Reading a Nanobody Interface on PhoU, One Edit at a Time

How does a small antibody domain hold a helical surface that mixes greasy and charged side chains? The target here was PhoU, the phosphate-specific transport system accessory protein, from Sphingomonadaceae, a family of bacteria. The binder was a nanobody, a single antibody domain that makes most of its contacts through three loops, CDR1, CDR2 and CDR3. All structures and outcomes below were computed by a prediction model; none has been tested in the laboratory.

Target sequence: MNGDAKHTVTAFDDELEALRANILELGWRTSLAMTDAISALENRDQALARQVVTADRETDRLAAEVEAAAVNIIARRAPMADDLRVLVSAIKIAALLERTADYAKNIARRVPSITAKFPKKLRMVIGEMNDAAQAMLSDVVKAYAEADVALANEVCVRDDAVDDMHEALTAMLIEFMIESPDQISQAAHLLFVSKHLERIGDQATNIAEMVSYMATGEQPRIRDTGPDRLAA
Starting binder sequence: EVKLVESGGGLVQPGGSLRLSCAASGSIRPFFPMGWYRQTPGKQRDLVADINYFGITNYGDSVKGRFTISRDNTKNTVYLQMNSLKPEDTAVYYCYGRLGKEAEYWGQGTQVTVSS

Predicted structure:
Amino acid sequence: MNGDAKHTVTAFDDELEALRANILELGWRTSLAMTDAISALENRDQALARQVVTADRETDRLAAEVEAAAVNIIARRAPMADDLRVLVSAIKIAALLERTADYAKNIARRVPSITAKFPKKLRMVIGEMNDAAQAMLSDVVKAYAEADVALANEVCVRDDAVDDMHEALTAMLIEFMIESPDQISQAAHLLFVSKHLERIGDQATNIAEMVSYMATGEQPRIRDTGPDRLAA
Amino acid sequence: EVKLVESGGGLVQPGGSLRLSCAASGSIRPFFPMGWYRQTPGKQRDLVADINYFGITNYGDSVKGRFTISRDNTKNTVYLQMNSLKPEDTAVYYCYGRLGKEAEYWGQGTQVTVSS
């Protein structure tokens, strides 16, 4: 009796740890995709860009594996409220990480459309946006792994910097289009790259909110304040 | 070519300290975990400590509280601070790193000797 219950609890802890390990792997793969996509863009490296797009299949598979495992655990074990929050948060965090990797893939997909080396000032801002988004992602994955709400809240504050860089880069790209009309097509693709990086910052803050929910049970979501709320 | 290069090994008295470092060289993506294993003659390699890309650490039971692992992702380098060294810590210390599930890399090892 006690041996069976203890054995069952040990197996549950192992399943939760395997789930956590897969989310950490997903976070690492997402970080690599972001680094490689921007490097491919800056160097016009179409081979590296194709590697980023191909590697997204493994990211998709891993996210689906996390969701399937979490659902299976819920169905078999009827977990208590705290453990249920961990499992629900794992599903949502895996989906948010997969979407982050999709934005990196979409950056990589624009590499063939970058036909000339773009100005150093634009490259520097794109690099700075990517560095900021990478740091946010790295910190929020660490916050997930350690249940560190303070770190998660700090990540949310840092998203303003990525938003500000997006606004600055938008203005710089409009000026570049005016000055170099023959490069409007690649400037438009760089505007999409900027938006993808801004969306990656958004995903990091969404993950940070799930970390807080997992640890405290409270959802600090402003969009739930009125009757016109979007469907959940 | 990806290589792991250890440094910092040597001879130290019991109770002393050493700091190991391991730098990855070559065209490198950040290793997911990096860390150290150690081996005494005739035994398997045992985990000493590792640290993943996000800074999450794992220690062997015999070194907890005495050893501290850290990493610098910008240099792709990992450090092991070894305090309160005992004769039992005498071994060859191997740097280890993993890229993905199938790509494992090992250094050539550095000798640590703790002796009176």

Residues are counted sequentially along each chain shown, not by an antibody numbering scheme.

The site lay on the target's helices. Leu24, Trp28, Leu32 and Val141 offered hydrophobic surface, while Glu25, Asp36 and Glu146 brought negative charge and Lys142 positive charge. A binder therefore had to bury greasy side chains without leaving charges unanswered. In the starting model, the binder's Phe32, Tyr53 and Phe54 all met the target's Trp28, its Arg29 paired with the target's Asp36, and the backbone of its Pro30 hydrogen-bonded to Trp28.

Each variant was built from the parent sequence, meaning the best design so far, and compared with it. A variant became the new parent only if it was predicted to be better.

1. The first edit was L99Y, in CDR3. The binder's Leu99 had only grazed the target's Trp28. The affinity of the L99Y variant probably rose above that of the parent sequence, so the edit was carried forward. Tyr99 now lay firmly against Trp28, and the binder's Glu102 formed a salt bridge with its own Arg29. The larger aromatic ring probably covered more of the tryptophan.

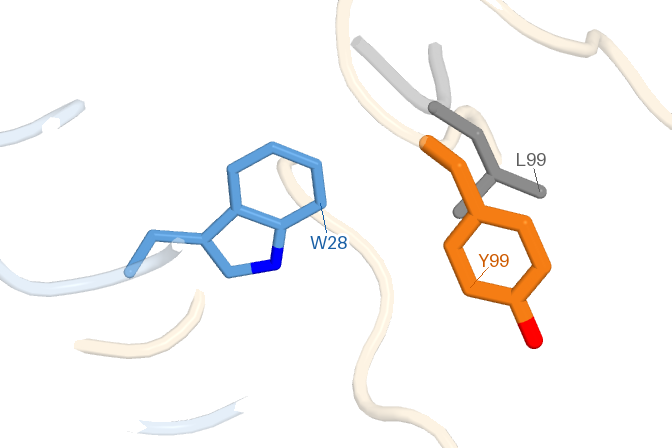
Close-up of L99Y beside the target's Trp28, with the old side chain in gray, the new one in orange and the target's residue in blue. Each close-up shows one of several predicted models, with close polar atoms joined by dashes; the text counts only contacts that most of the models share.

2. The next edit was F32L, in CDR1. The binder's Phe32 had rested against the target's Leu24, Glu25 and Trp28. Checked in silico, F32L looked like a severe downgrade, and the parent sequence stayed. The model could not place this variant dependably, so no new contacts can be read. Leucine is smaller than phenylalanine and probably offered less surface here, with no other edit to compensate.

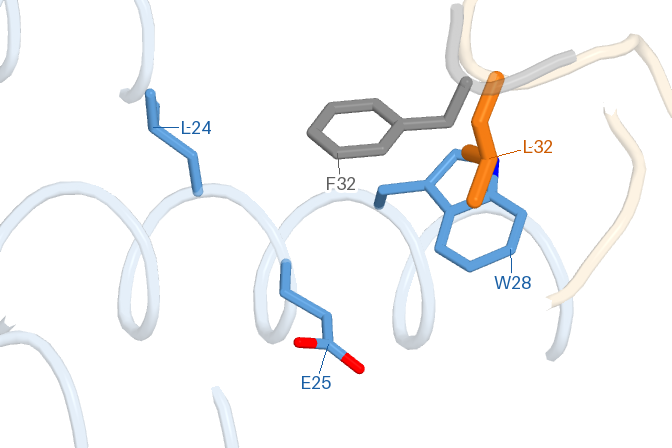
Close-up of F32L, laid onto the earlier design's pose, with the target's Leu24, Glu25 and Trp28.

3. The third edit was F54N, in CDR2. The binder's Phe54 had touched more of the target than any of its neighbors, meeting Leu24, Gly27, Trp28, Ser138 and Val141. Predicted binding after F54N deteriorated sharply, and the parent sequence stayed. Again the model gave no trustworthy placement. A likely reason is that asparagine is smaller and polar, a poor replacement for a ring on a largely hydrophobic patch.

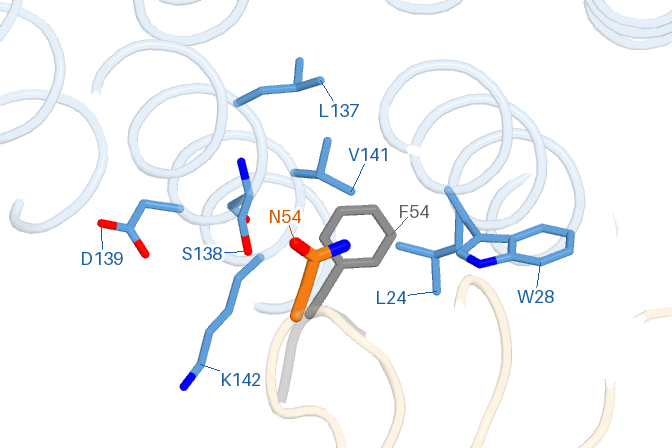
Close-up of F54N, laid onto the earlier design's pose, with target residues including Leu24, Trp28, Ser138 and Val141.

4. Variant 4 returned to CDR3 with Y99H. The binder's Tyr99 had been lying against the target's Trp28. The model suggested that Y99H left affinity far lower than before, and the edit was dropped. The placement of the complex was unreliable. Histidine is smaller and more polar than tyrosine, but the contacts alone do not explain so large a drop.

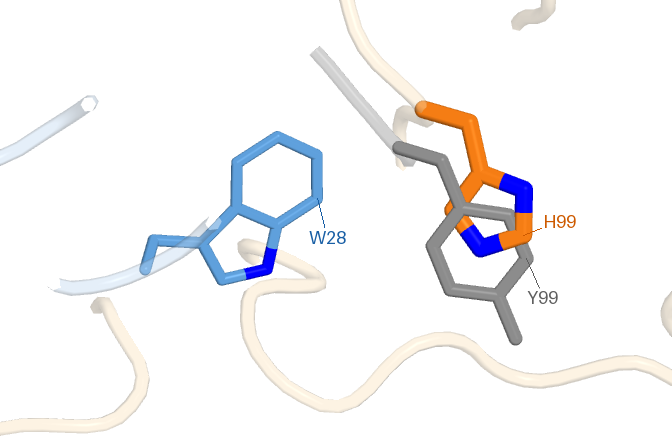
Close-up of Y99H, laid onto the earlier design's pose, with the target's Trp28.

5. Variant 5 joined two edits, F32L/K101R. The binder's Phe32 had its contacts with the target's Leu24, Glu25 and Trp28, while Lys101, in CDR3, had no lasting contact. The variant's affinity probably rose above that of the parent sequence, and both edits were carried forward. Leu32 kept Glu25 and Trp28 but not Leu24, and the binder's Ile56 also let go of Leu24. Arg101 hydrogen-bonded to the target's Asn22 and formed salt bridges with Glu25 and Glu65. Since F32L alone had failed on this same parent, K101R appears to have made the difference, probably by answering negative charge.

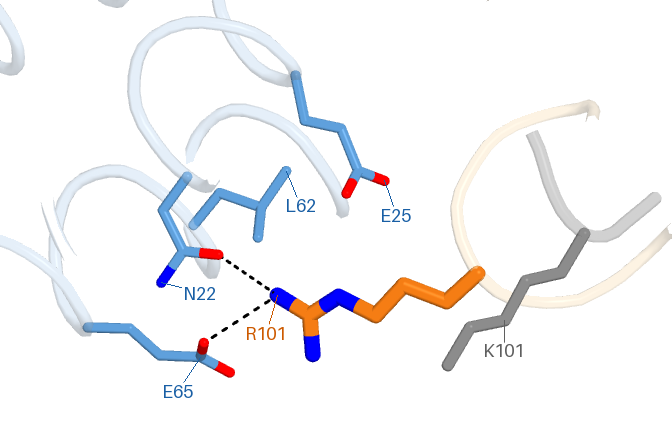
Close-up of K101R with the target's Asn22, Glu25, Leu62 and Glu65.

6. The edit here was R29H, in CDR1. The binder's Arg29 had held a salt bridge with the target's Asp36. Checked in silico, R29H looked like a large downgrade, and the parent sequence stayed. No reliable placement came out of the model. Histidine is shorter than arginine and mostly uncharged at neutral pH, so it was probably a weaker partner for the aspartate.

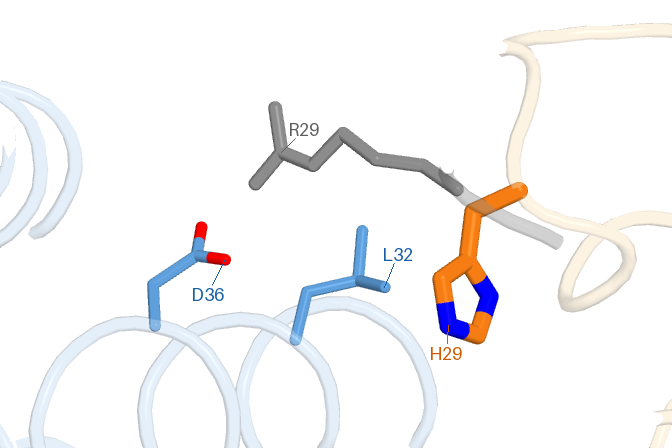
Close-up of R29H, laid onto the earlier design's pose, with the target's Leu32 and Asp36.

7. Variant 7 carried Y53F, in CDR2, which removes a single hydroxyl group. The binder's Tyr53 had touched the target's Trp28 and Ser31. Predicted binding after Y53F improved, and the edit was carried forward. Phe53 met the same two residues, while the binder's Glu102 now sat near the target's Glu25, a like charge that should not help. The contacts do not explain the gain; a less polar ring may simply have suited Trp28 better.

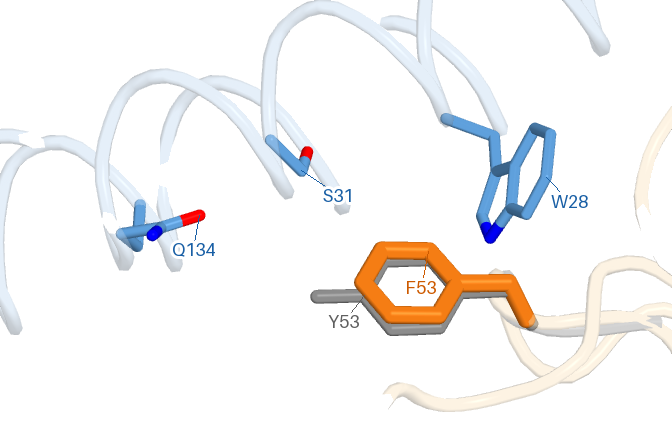
Close-up of Y53F with the target's Trp28, Ser31 and Gln134.

8. Variant 8 combined F54L/G100E/R101S. The binder's Phe54 had its broad contact with the target's Leu24, Gly27, Trp28, Ser138 and Val141. Gly100 had only brushed Glu25, Trp28 and Arg29 of the target, and Arg101 had been paired with Glu25 and Glu65. The model suggested that the three edits left affinity far lower than before, and none was kept. The complex could not be placed with any confidence. Removing a positive charge and adding a negative one near Glu25 probably hurt, but the loss cannot be divided among the edits.

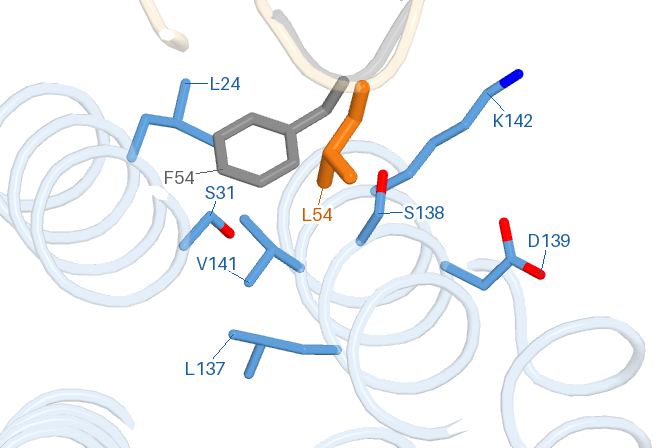
Close-up of F54L, laid onto the earlier design's pose, with target residues including Leu24, Ser138, Val141 and Lys142.

9. R29H was then tried again, now in a parent sequence that carried Phe53. The binder's Arg29 still had its salt bridge with the target's Asp36. The variant's affinity probably sank far below that of the parent sequence, which stayed. This time the model did show a pose, and in it His29 made no lasting contact with the target. The binder's own Glu102–Arg29 salt bridge was gone, as was the closeness of Glu102 to the target's Glu25. Losing the hold on Asp36 is the likeliest cause.

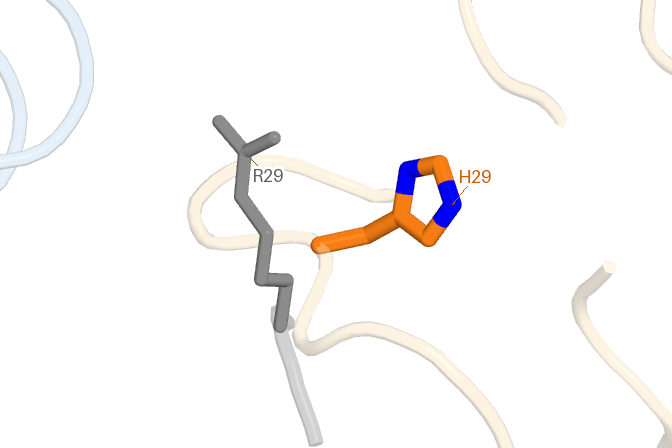
Close-up of R29H, with the old binder laid onto the new pose and no target residue close enough to be drawn.

10. Variant 10 set the same histidine among other changes: R29H/P33L/Y99L. The binder's Arg29 had paired with the target's Asp36, Pro33 had no lasting target contact, and Tyr99 had rested on Trp28. Checked in silico, the combination looked like an upgrade, and all three edits were carried forward. His29 now touched the target's Leu32 and Asp36 and hydrogen-bonded to Asp36. Leu99 stayed against Trp28, while Leu33 still had no lasting target contact. R29H had failed alone, so one or both of its companions probably helped it, but no variant shows which.

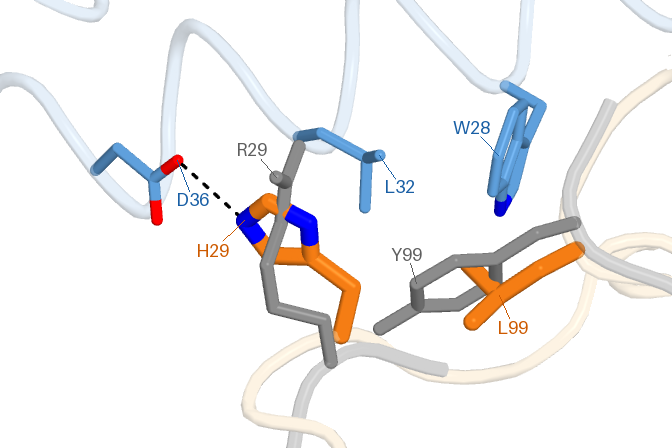
Close-up of R29H and Y99L with the target's Trp28, Leu32 and Asp36.

11. The edit in variant 11 was F54E. The binder's Phe54 had kept its contacts with the target's Leu24, Gly27, Trp28, Ser138 and Val141. Predicted binding after F54E deteriorated sharply, and the parent sequence stayed. The model offered no dependable placement. A negative charge was probably costly to bury where a hydrophobic ring had been.

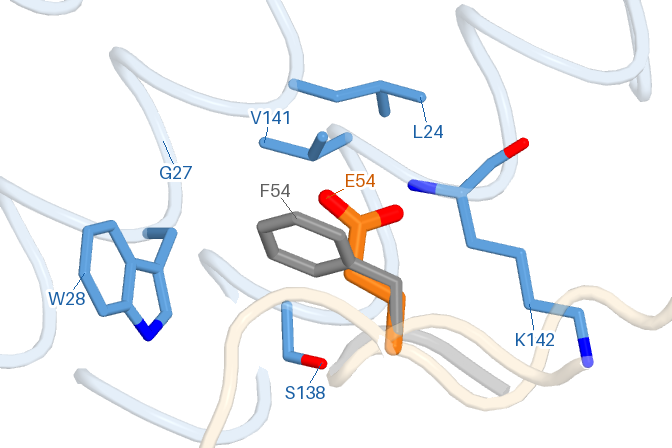
Close-up of F54E, laid onto the earlier design's pose, with target residues including Leu24, Trp28, Ser138 and Val141.

12. Variant 12 reshuffled three hydrophobic residues: L32F/F54I/L99F. In the binder, Leu32 had touched the target's Glu25 and Trp28, Phe54 its usual five residues, and Leu99 Trp28. The model suggested that the edits left affinity lower than before, a plain loss rather than a collapse, and the parent sequence stayed. Phe32 regained Leu24 and Phe99 kept Trp28, but Ile54 met only Ser138, Val141 and Lys142. The binder's Phe53 exchanged Ser31 for Gly27, and its Arg98 formed a salt bridge with Glu25. The smaller side chain at position 54 may have cost contact with Trp28, though the edits cannot be separated.

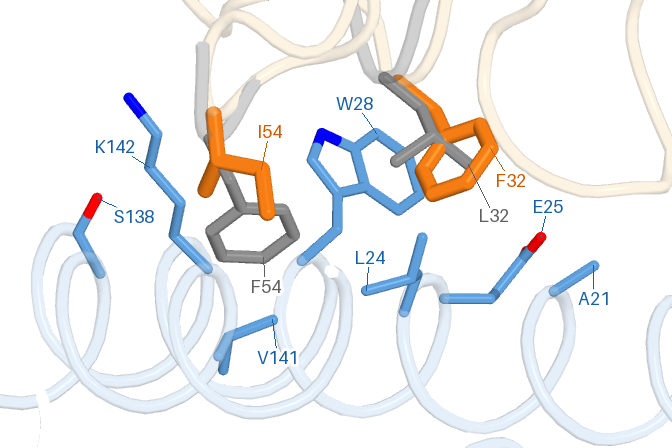
Close-up of F54I and L32F with target residues including Leu24, Glu25, Trp28 and Val141.

13. Next came G55D, in CDR2. The binder's Gly55 had made only marginal contact with the target's Lys142. The variant's affinity probably stayed level with that of the parent sequence, which was retained. Asp55 touched Lys142 just as lightly. Opposite charges attract, but these two probably did not come close enough for it to matter.

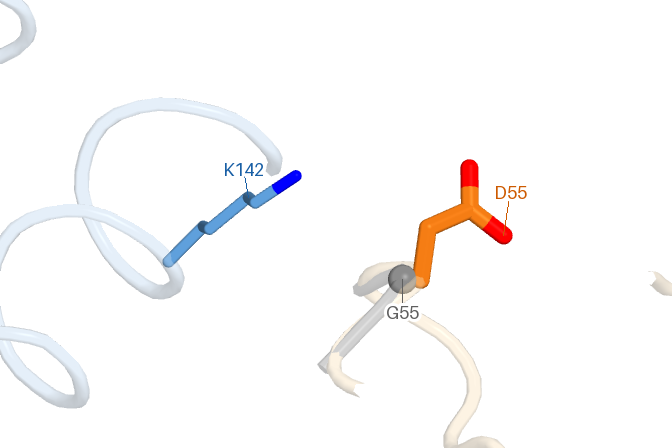
Close-up of G55D with the target's Lys142.

14. Variant 14 tested F54S. The binder's Phe54 had been spread across the target's Leu24, Gly27, Trp28, Ser138 and Val141. Checked in silico, F54S looked like a heavy downgrade, and the parent sequence stayed. Ser54 kept only a hydrogen bond to the backbone of Ser138, while the binder's Phe53 moved from Ser31 to Gly27. One polar contact probably could not repay the lost hydrophobic surface.

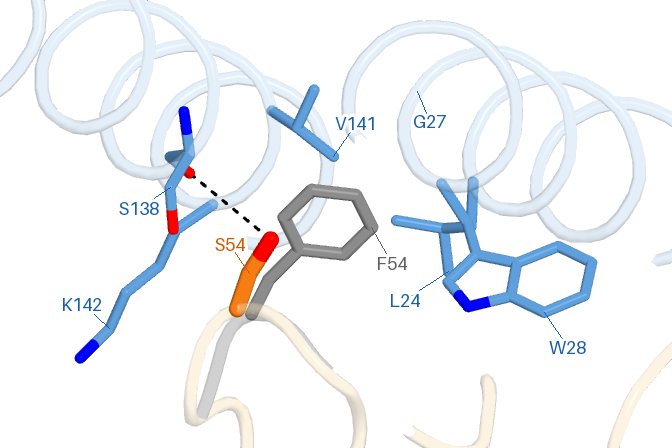
Close-up of F54S with target residues including Leu24, Trp28, Ser138 and Val141.

15. Variant 15 paired L32V/F54H. The binder's Leu32 had touched the target's Glu25 and Trp28, and Phe54 its five residues. Predicted binding after the two edits deteriorated sharply, and neither was kept. Val32 held only Trp28. His54 hydrogen-bonded to Ser138 and to the backbone of Leu24 and still touched Leu24, Gly27 and Val141, but it lost Trp28. Elsewhere in the binder, Ile56 reached Leu24 and Arg98 bridged to Glu25, while Arg101 no longer rested on Glu25. Weaker cover of the hydrophobic surface is a plausible cause, but the two edits cannot be told apart.

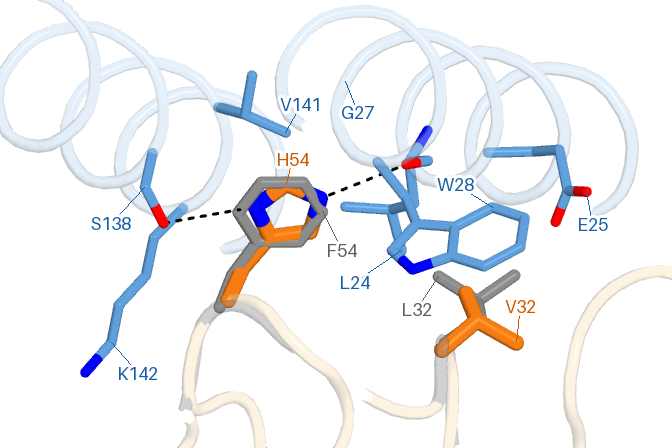
Close-up of F54H and L32V with target residues including Leu24, Glu25, Trp28 and Val141.

16. Variant 16 placed a charge in CDR3 with L99E. The binder's Leu99 had rested against the target's Trp28. The model suggested that L99E left affinity about where it was, and the parent sequence stayed. Glu99 only skimmed Trp28. In this parent, the contact made by Leu99 probably contributed little.

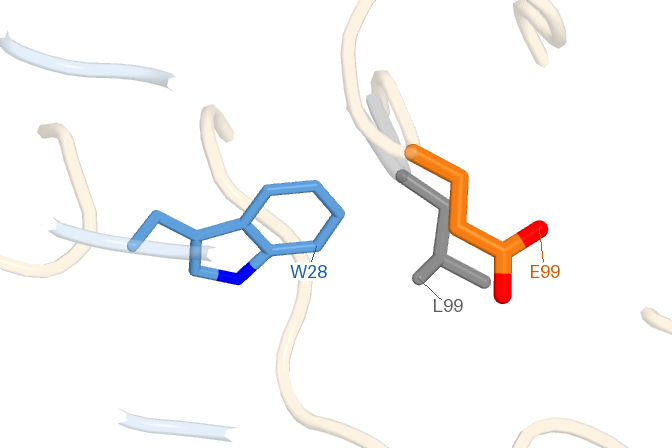
Close-up of L99E with the target's Trp28.

No later variant displaced the parent sequence set by variant 10, so that was the overall best, predicted to bind far better than the start. It differed from the start by R29H/F32L/P33L/Y53F/K101R, and position 99 had returned to its original leucine.

Final binder sequence: EVKLVESGGGLVQPGGSLRLSCAASGSIHPFLLMGWYRQTPGKQRDLVADINFFGITNYGDSVKGRFTISRDNTKNTVYLQMNSLKPEDTAVYYCYGRLGREAEYWGQGTQVTVSS

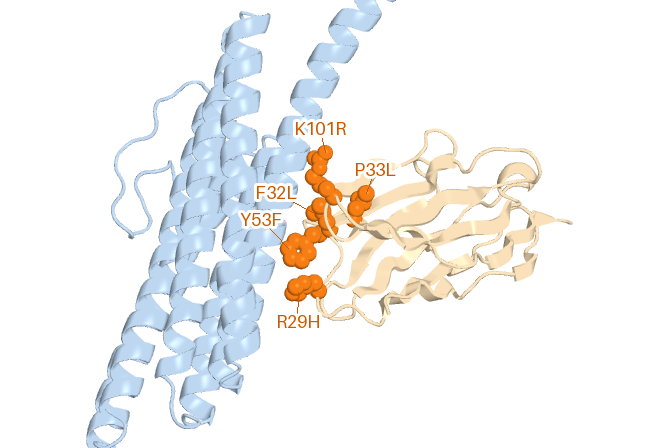
The whole final complex, with the target in pale blue, the binder in pale orange and the side chains that differ from the start as orange spheres.

What did this target want from a binder? Above all, the predictions favored phenylalanine at position 54, against the target's Leu24, Gly27, Trp28, Ser138 and Val141. Asparagine, glutamate and serine each failed badly there alone, and leucine, isoleucine and histidine appeared only in combinations that also lost. Polar or charged residues at 54 are best avoided.

Around that anchor, position 53 favored phenylalanine over tyrosine against Trp28. Position 32 called for a hydrophobic side chain, and leucine served there once Arg101 was present. Position 101 favored arginine, which could answer Glu25 and hydrogen-bond to Asn22. Position 29 needed a residue that reached Asp36: arginine did so, and histidine did only alongside Leu33 and Leu99. Changing 29 to histidine alone is a poor bet.

Position 99 depended on its surroundings. Tyrosine beat leucine in the starting design and histidine then failed, yet glutamate matched leucine in the final one. Aspartate at position 55 gained nothing. Pro30 and Ile56 also sat at the final interface, but neither was ever changed, so their importance remains open.